Q: What is the starting design, and how does it sit on its target?

Target, the DNA repair protein RecO from Candidatus Wolfebacteria: MIEYFTKALVLDQENSGEFDKLIFFYTEDLGKVVAKAKSIRKITSKLASQLEPLNFVRVRLVKKNGFQVVDALAFDKIKASQPALELVRFIKEMTFELQPDRKFWLLIRKTFQNLKNNKKFSYKPLLKALGFALDFARCSVCDSKFVVYFSKTEQVFLCRRCAPTPIKDFIEIN

Starting minibinder: MIGELEEILEILEQNQNERVIDLLYPFIEKNIKDPDKKKRFFSRLEQAKHSTQPLVQKKQLFFLIKALIEDIS

Predicted complex (target, then binder):
Amino acid sequence: MIEYFTKALVLDQENSGEFDKLIFFYTEDLGKVVAKAKSIRKITSKLASQLEPLNFVRVRLVKKNGFQVVDALAFDKIKASQPALELVRFIKEMTFELQPDRKFWLLIRKTFQNLKNNKKFSYKPLLKALGFALDFARCSVCDSKFVVYFSKTEQVFLCRRCAPTPIKDFIEIN
Amino acid sequence: MIGELEEILEILEQNQNERVIDLLYPFIEKNIKDPDKKKRFFSRLEQAKHSTQPLVQKKQLFFLIKALIEDIS
């Protein structure tokens, strides 16, 4: 059994059986981690309130067969908004388990700080940090170099003209 | 043609991204006749080739192969 203490962003949570939840984190030290919070629906609202999506937490994790979250303390709580929810969904979908990237972690912190202060942000730095070669990005439908959208599910770029309507599962990258 | 792409998918499942890229260039050259489609598929392959994270690159190659299967069928 190995213990980890790390800062993390709570990305999402899912019910797991009758009393438990799976908590999705992007952690500073471990990258994306999915951990079980056992009996969280029975124990106290204190831990449950710490593990809400959009919370930045100091988390204690234990690994045995899988990860379990054993303690968490929020140090920053991001107000829910469409851009904030879209961003955590992006991070959840675009990252891989146990692939830490300190530079990406710091970029996540900066991006949420900008959101908190009502500042604009671009997805381009995030995509670049994830490893996409933006200099080579072309619209998958017409080959235009003037790309505006990125499909998370198909991993392609689109120009404004070629984007489907309604725009679902796409992010505006500029 | 589709059988060849299915074999390339197996190689991708083994995380042999560079080998997959090497196989896809001649495949696209040989089998995609429309010059505009060929250009678009080569552009996507070039994008994947320059990805700096192997897991992202694998995902890009997967969807490129899927798009090739769909175009041919």
């Amino acid at each position: 059994m190995i213990e980890y203490f790390t800062k993390a962003l709570v990305l999402d949570q899912e019910n797991s059986g009758e009393f438990d939840k799976l908590i999705f984190f992007y952690t500073e030290d471990l990258g994306k981690v999915v951990a079980k919070a056992k009996s969280i629906r029975k124990i106290t609202s204190k831990l449950a309130s710490q593990l809400e999506p959009l919370n930045f937490v100091r988390v204690r994790l234990v690994k045995k067969n899988g990860f379990q979250v054993v303690d968490a303390l929020a140090f920053d709580k991001i107000k829910a908004s469409q851009p904030a929810l879209e961003l955590v969904r992006f991070i959840k979908e675009m990252t891989f388990e146990l692939q830490p990237d300190r530079k990406f972690w710091l970029l996540i912190r900066k991006t949420f700080q900008n959101l908190k202060n009502n500042k604009k942000f671009s997805y381009k730095p995030l995509l670049k940090a994830l490893g996409f070669a933006l200099d080579f990005a072309r619209c998958s439908v017409c080959d235009s170099k003037f790309v505006v959208y990125f499909s998370k599910t198909e991993q392609v770029f689109l120009c404004r003209r070629c984007a489907p309507t309604p725009i679902k599962d796409f992010i505006e990258i500029n | 043609m589709i059988g060849e792409l299915e074999e390339i998918l197996e190689i991708l499942e083994q995380n042999q991204n560079e080998r997959v890229i090497d196989l896809l260039y001649p495949f696209i050259e040989k089998n995609i006749k429309d010059p505009d489609k060929k250009k678009r598929f080569f552009s996507r392959l070039e994008q994947a080739k320059h990805s700096t994270q192997p897991l992202v690159q694998k995902k890009q190659l997967f969807f490129l192969i899927k798009a090739l299967i769909e175009d041919i069928s």

A: The structures and binding effects described here all come from computation, with no experimental measurement. The binder's third helix lies along the target's Phe136 to Asp143, its fourth meets the target's Phe96, Phe132 and Gln155, and the loop between them hydrogen-bonds to the target's Gly131. The binder has 73 residues, so any higher number belongs to the target.

Q: What comes of phenylalanine in place of Gln47 with isoleucine in place of Leu55?

A: The candidate is a poorer predicted binder. On helix 3, Phe47 adds Phe132, Ala133 and Phe157 to glutamine's contacts with Phe136 and Ala137. On helix 4, Ile55 keeps Phe96 but loses Gln99. Either change could be responsible.

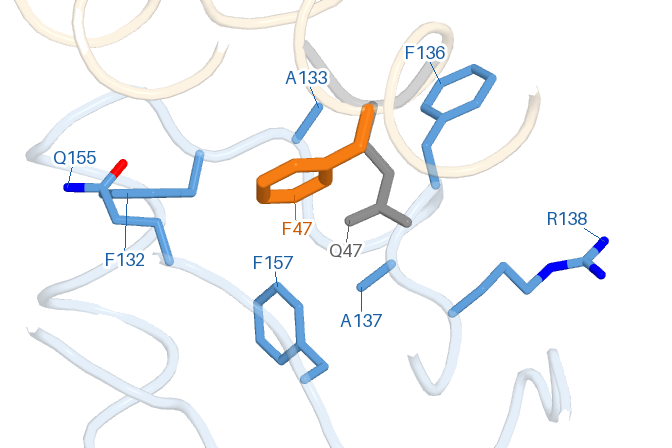
Phenylalanine in place of Gln47 near the target's Phe136 and Phe157, with the old side chain gray, the new one orange and target residues blue. In every panel, a dashed line is a polar contact in that particular model; only those that persist from model to model count as bonds in the text.

Q: And leucine in place of Val56?

A: It ranks higher and becomes the best design so far. Valine on helix 4 touches Phe132, while leucine also reaches Gly131, although the binder's Gln60 eases off Phe132. The longer side chain probably fits this target loop more closely.

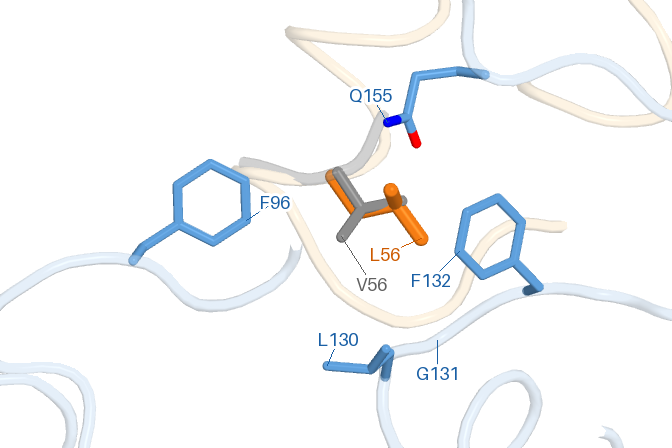
Leucine in place of Val56, beside the target's Gly131 and Phe132.

Q: How does tyrosine in place of Gln60 fare?

A: It is predicted to bind far worse. Gln60, on helix 4, only grazes Phe132 and Gln155, yet tyrosine leaves no reliable bound structure. The ring may be too bulky, but the contacts don't establish that.

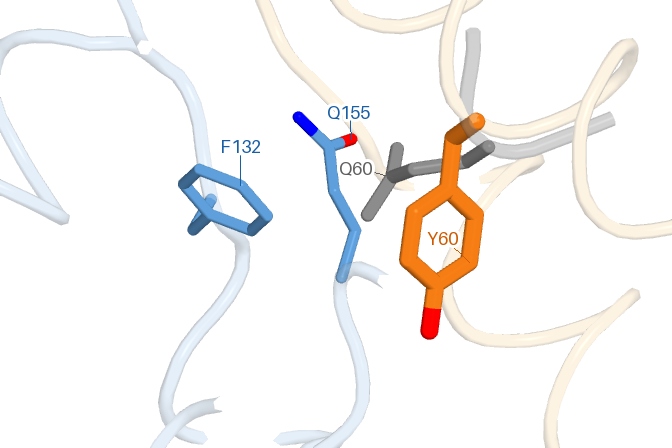
Tyrosine in place of Gln60, with the target's Phe132 and Gln155.

Q: What about glutamine in place of Leu55?

A: This is computed to be unfavorable. Both side chains rest against Phe96 and Gln99, but a polar amide is presumably a poorer partner than leucine for the aromatic ring.

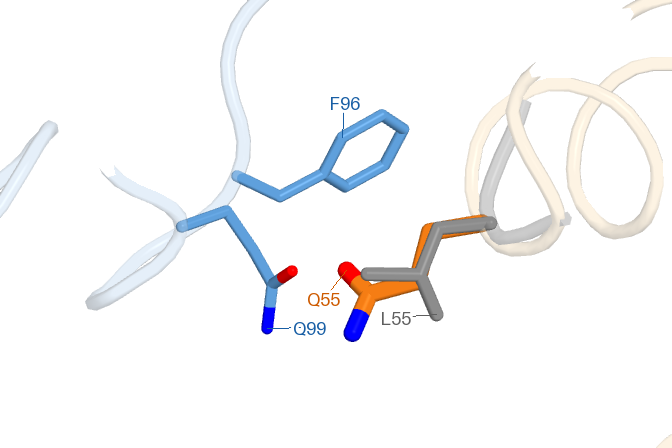
Glutamine in place of Leu55, by the target's Phe96 and Gln99.

Q: And lysine in place of Arg40?

A: The ranking is about the same, so arginine stays. From helix 3, either long, positive side chain lies against Val141 and hydrogen-bonds to its backbone.

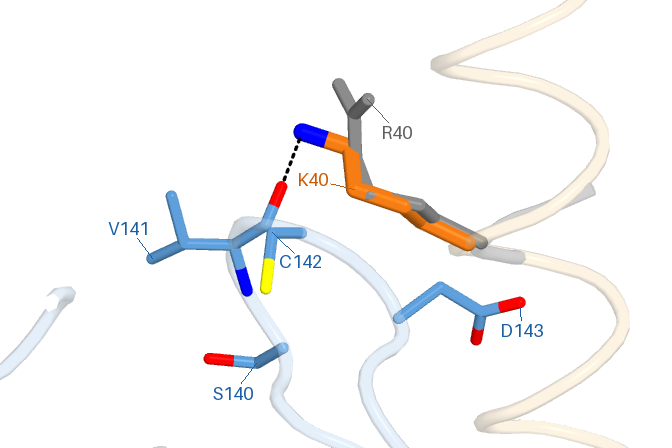
Lysine in place of Arg40, near the target's Val141 and Asp143.

Q: What does glutamate in place of Leu55 do?

A: It is expected to reduce affinity sharply. Leucine's packing against Phe96 and Gln99 gives way to an uncertain binding arrangement. Burying a negative charge against a phenylalanine is probably costly.

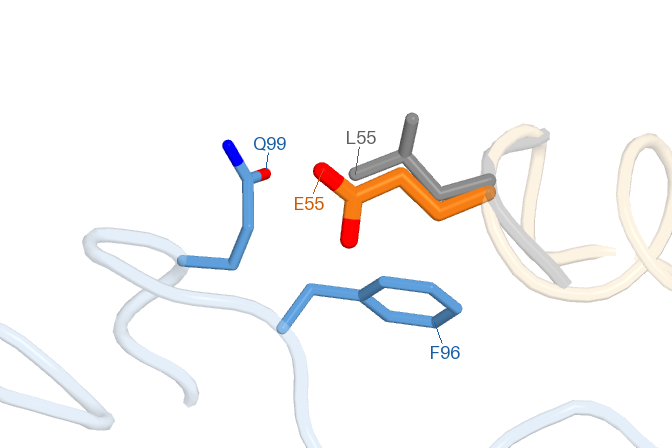
Glutamate in place of Leu55, overlaid on the earlier design's pose by the target's Phe96 and Gln99.

Q: How about arginine in place of Gln53 with leucine in place of Phe63?

A: This candidate is a better predicted binder, and both changes carry forward. Gln53, in the loop, only brushes the target, whereas arginine forms a salt bridge with Asp101, hydrogen-bonds to the Ala129 backbone and leans on Gly131. Leu63, on helix 4, keeps phenylalanine's contacts with Glu154 and Gln155, and Gln60 regains Phe132. Arginine's new bonds are a plausible cause, but neither change is tested alone.

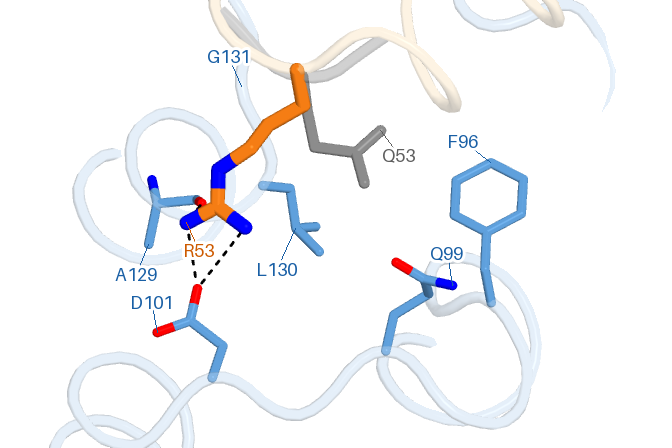
Arginine in place of Gln53, with the target's Asp101, Ala129 and Gly131.

Q: And isoleucine in place of Arg53 with methionine in place of Leu55?

A: The pair ranks lower. Ile53 touches Leu130 and Gly131 but cannot make the salt bridge or hydrogen bond, while Met55 keeps leucine's partners. The binder's Arg44 also loses a hydrogen bond to Glu154, and Gln60 slips off Phe132. The missing polar bonds may matter, though methionine could contribute.

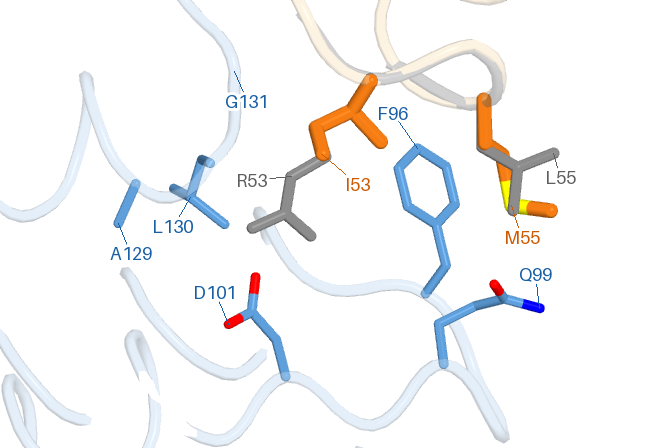
Isoleucine in place of Arg53 and methionine in place of Leu55, near the target's Phe96, Asp101 and Gly131.

Q: What happens with aspartate in place of Gln60?

A: The change is computed to be strongly unfavorable. Glutamine rests on Phe132, while aspartate yields no dependable model of the complex. Given the tyrosine result too, this site seems sensitive to both size and charge.

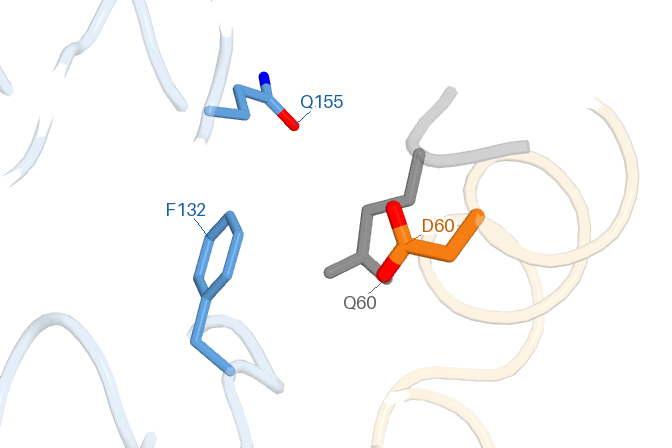
Aspartate in place of Gln60, with the target's Phe132 and Gln155.

Q: And leucine in place of Gln47?

A: It is expected to enhance affinity, making this the best design so far. Leucine keeps Phe136 and Ala137 and adds Phe157. It likely suits this nonpolar patch in shape as well as chemistry, since phenylalanine touches more of it without lifting its own candidate.

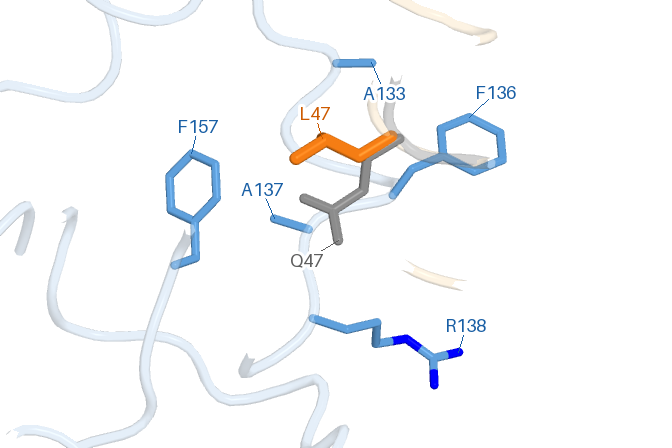
Leucine in place of Gln47, among the target's Phe136, Ala137 and Phe157.

Q: What of glutamine in place of Arg40 with alanine in place of Glu46?

A: Together they are predicted to bind worse. Gln40 keeps arginine's contacts with Val141, and position 46, also on helix 3, hardly meets Phe136 either way. The contacts don't explain the drop, though losing a positive charge near Asp143 might play a part.

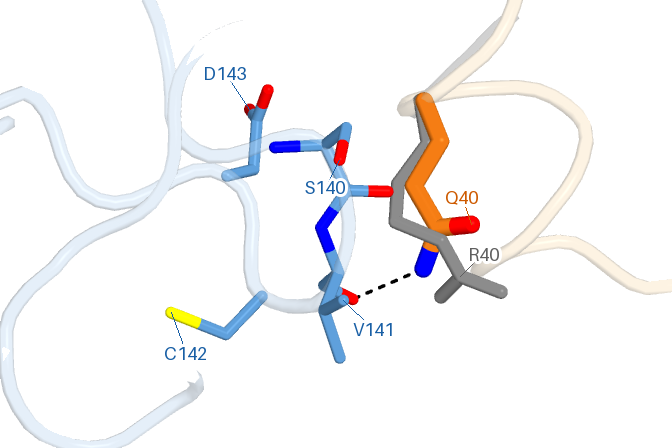
Glutamine in place of Arg40, near the target's Val141 and Asp143.

Q: And isoleucine in place of Arg44?

A: That gives a poorer predicted binder. Isoleucine on helix 3 still meets Val156 but cannot supply arginine's hydrogen bond to the Glu154 backbone. Leu47 loses Phe136 and Gln60 loses Phe132, although Arg40 gains Ser140. Arg44 may help seat the binder.

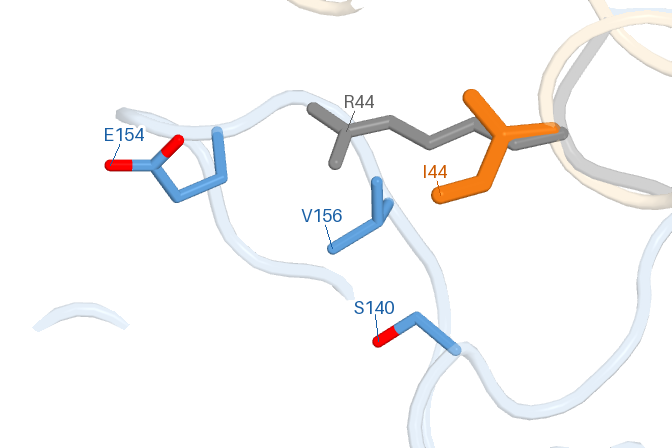
Isoleucine in place of Arg44, beside the target's Glu154 and Val156.

Q: How do isoleucine in place of Leu47 and tyrosine in place of Leu56 fare together?

A: The candidate ranks lower. Ile47 keeps leucine's partners, while Tyr56 trades Gly131 and Phe132 for Phe96 and Leu130. The large ring may fit poorly, or isoleucine's branching near the backbone may suit the helix less well.

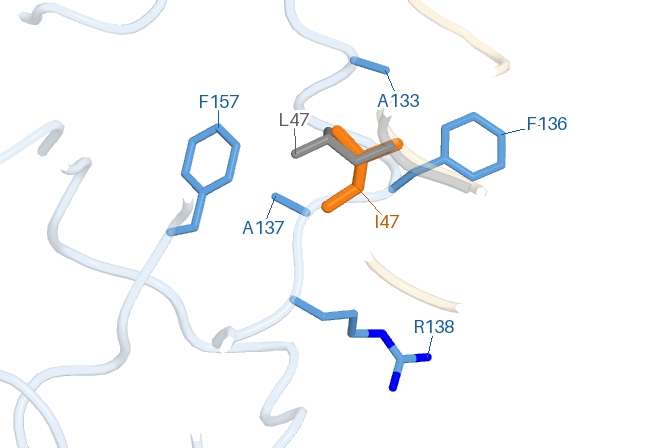
Isoleucine in place of Leu47, among the target's Phe136, Ala137 and Phe157.

Q: And serine in place of Thr52?

A: Predicted binding is essentially unchanged, and threonine stays. This loop residue hydrogen-bonds to Gly131 backbone to backbone, which serine does too.

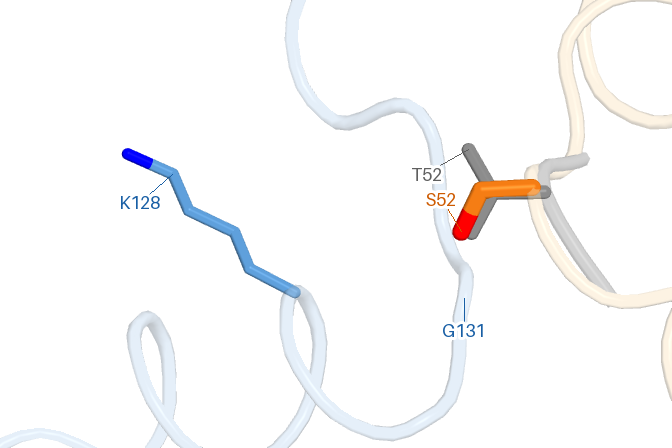
Serine in place of Thr52, by the target's Lys128 and Gly131.

Q: What about valine in place of Ser51?

A: It ranks about level, so serine is kept. Valine gives up this loop position's hydrogen bond to the Gly131 backbone and only skims Gly131 and Phe132. Shifts elsewhere, including Arg40 bonding to Ser140 and Leu47 reaching Phe132, may compensate.

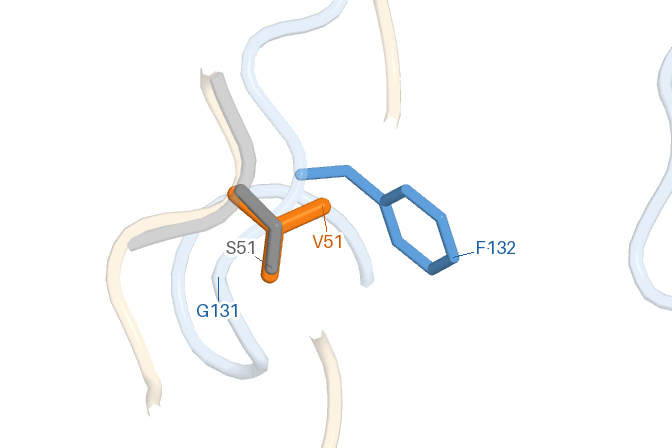
Valine in place of Ser51, near the target's Gly131 and Phe132.

Q: And leucine in place of Lys59?

A: This is a much poorer predicted binder. Leucine on helix 4 keeps lysine's contact with Gln155 and adds Phe96, while Gln60 loses Phe132. That hardly explains so large a drop, though lysine's charge or flexibility may matter.

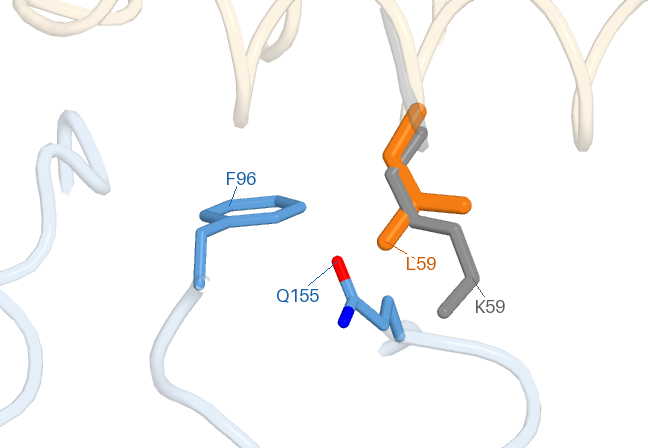
Leucine in place of Lys59, with the target's Phe96 and Gln155.

Q: What does asparagine in place of Leu56 do?

A: It is computed to be roughly neutral, and leucine stays. Asparagine leaves Gly131 and Phe132 to touch Leu130 and hydrogen-bond to its backbone, while Arg40 loses its bond to Val141. A side chain of this size can apparently engage the target loop through either packing or hydrogen bonding.

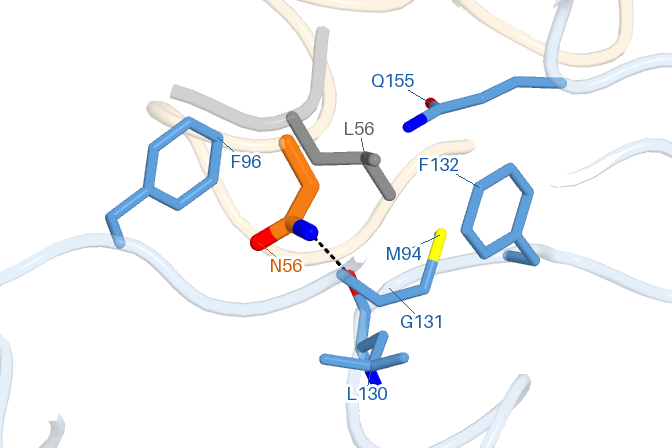
Asparagine in place of Leu56, near the target's Leu130, Gly131 and Phe132.

Q: Which design is best overall?

A: The one combining Leu47, Arg53, Leu56 and Leu63. It is predicted to bind far better than the start, with a confidently modelled interface.

Its sequence: MIGELEEILEILEQNQNERVIDLLYPFIEKNIKDPDKKKRFFSRLELAKHSTRPLLQKKQLFLLIKALIEDIS

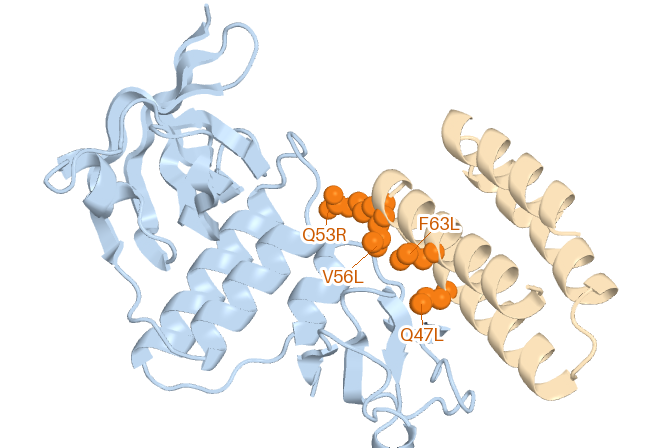
The whole final complex, with the target pale blue, the binder pale orange and side chains that differ from the start as orange spheres.

Q: What does this target want from a binder?

A: The predictions favor leucine at binder position 47, against the target's Phe136 and Phe157, and at 55, against Phe96. Position 56 takes a medium-sized side chain, leucine or asparagine. Arg53, reaching Asp101, and Leu63, on Glu154 and Gln155, are favored as a pair.

Along helix 3, the modelled interface uses Lys39 and Ser43 at Asp143, arginine or lysine at 40 on Val141, and Arg44 at the Glu154 backbone. Loop positions 51 and 52 tolerate the small substitutions tried.

The predictions argue most strongly against glutamate at 55, leucine at 59, and tyrosine or aspartate at 60, and also disfavor glutamine at 55 and isoleucine at 44. They favor keeping Lys59 and Gln60, modest as their contacts look.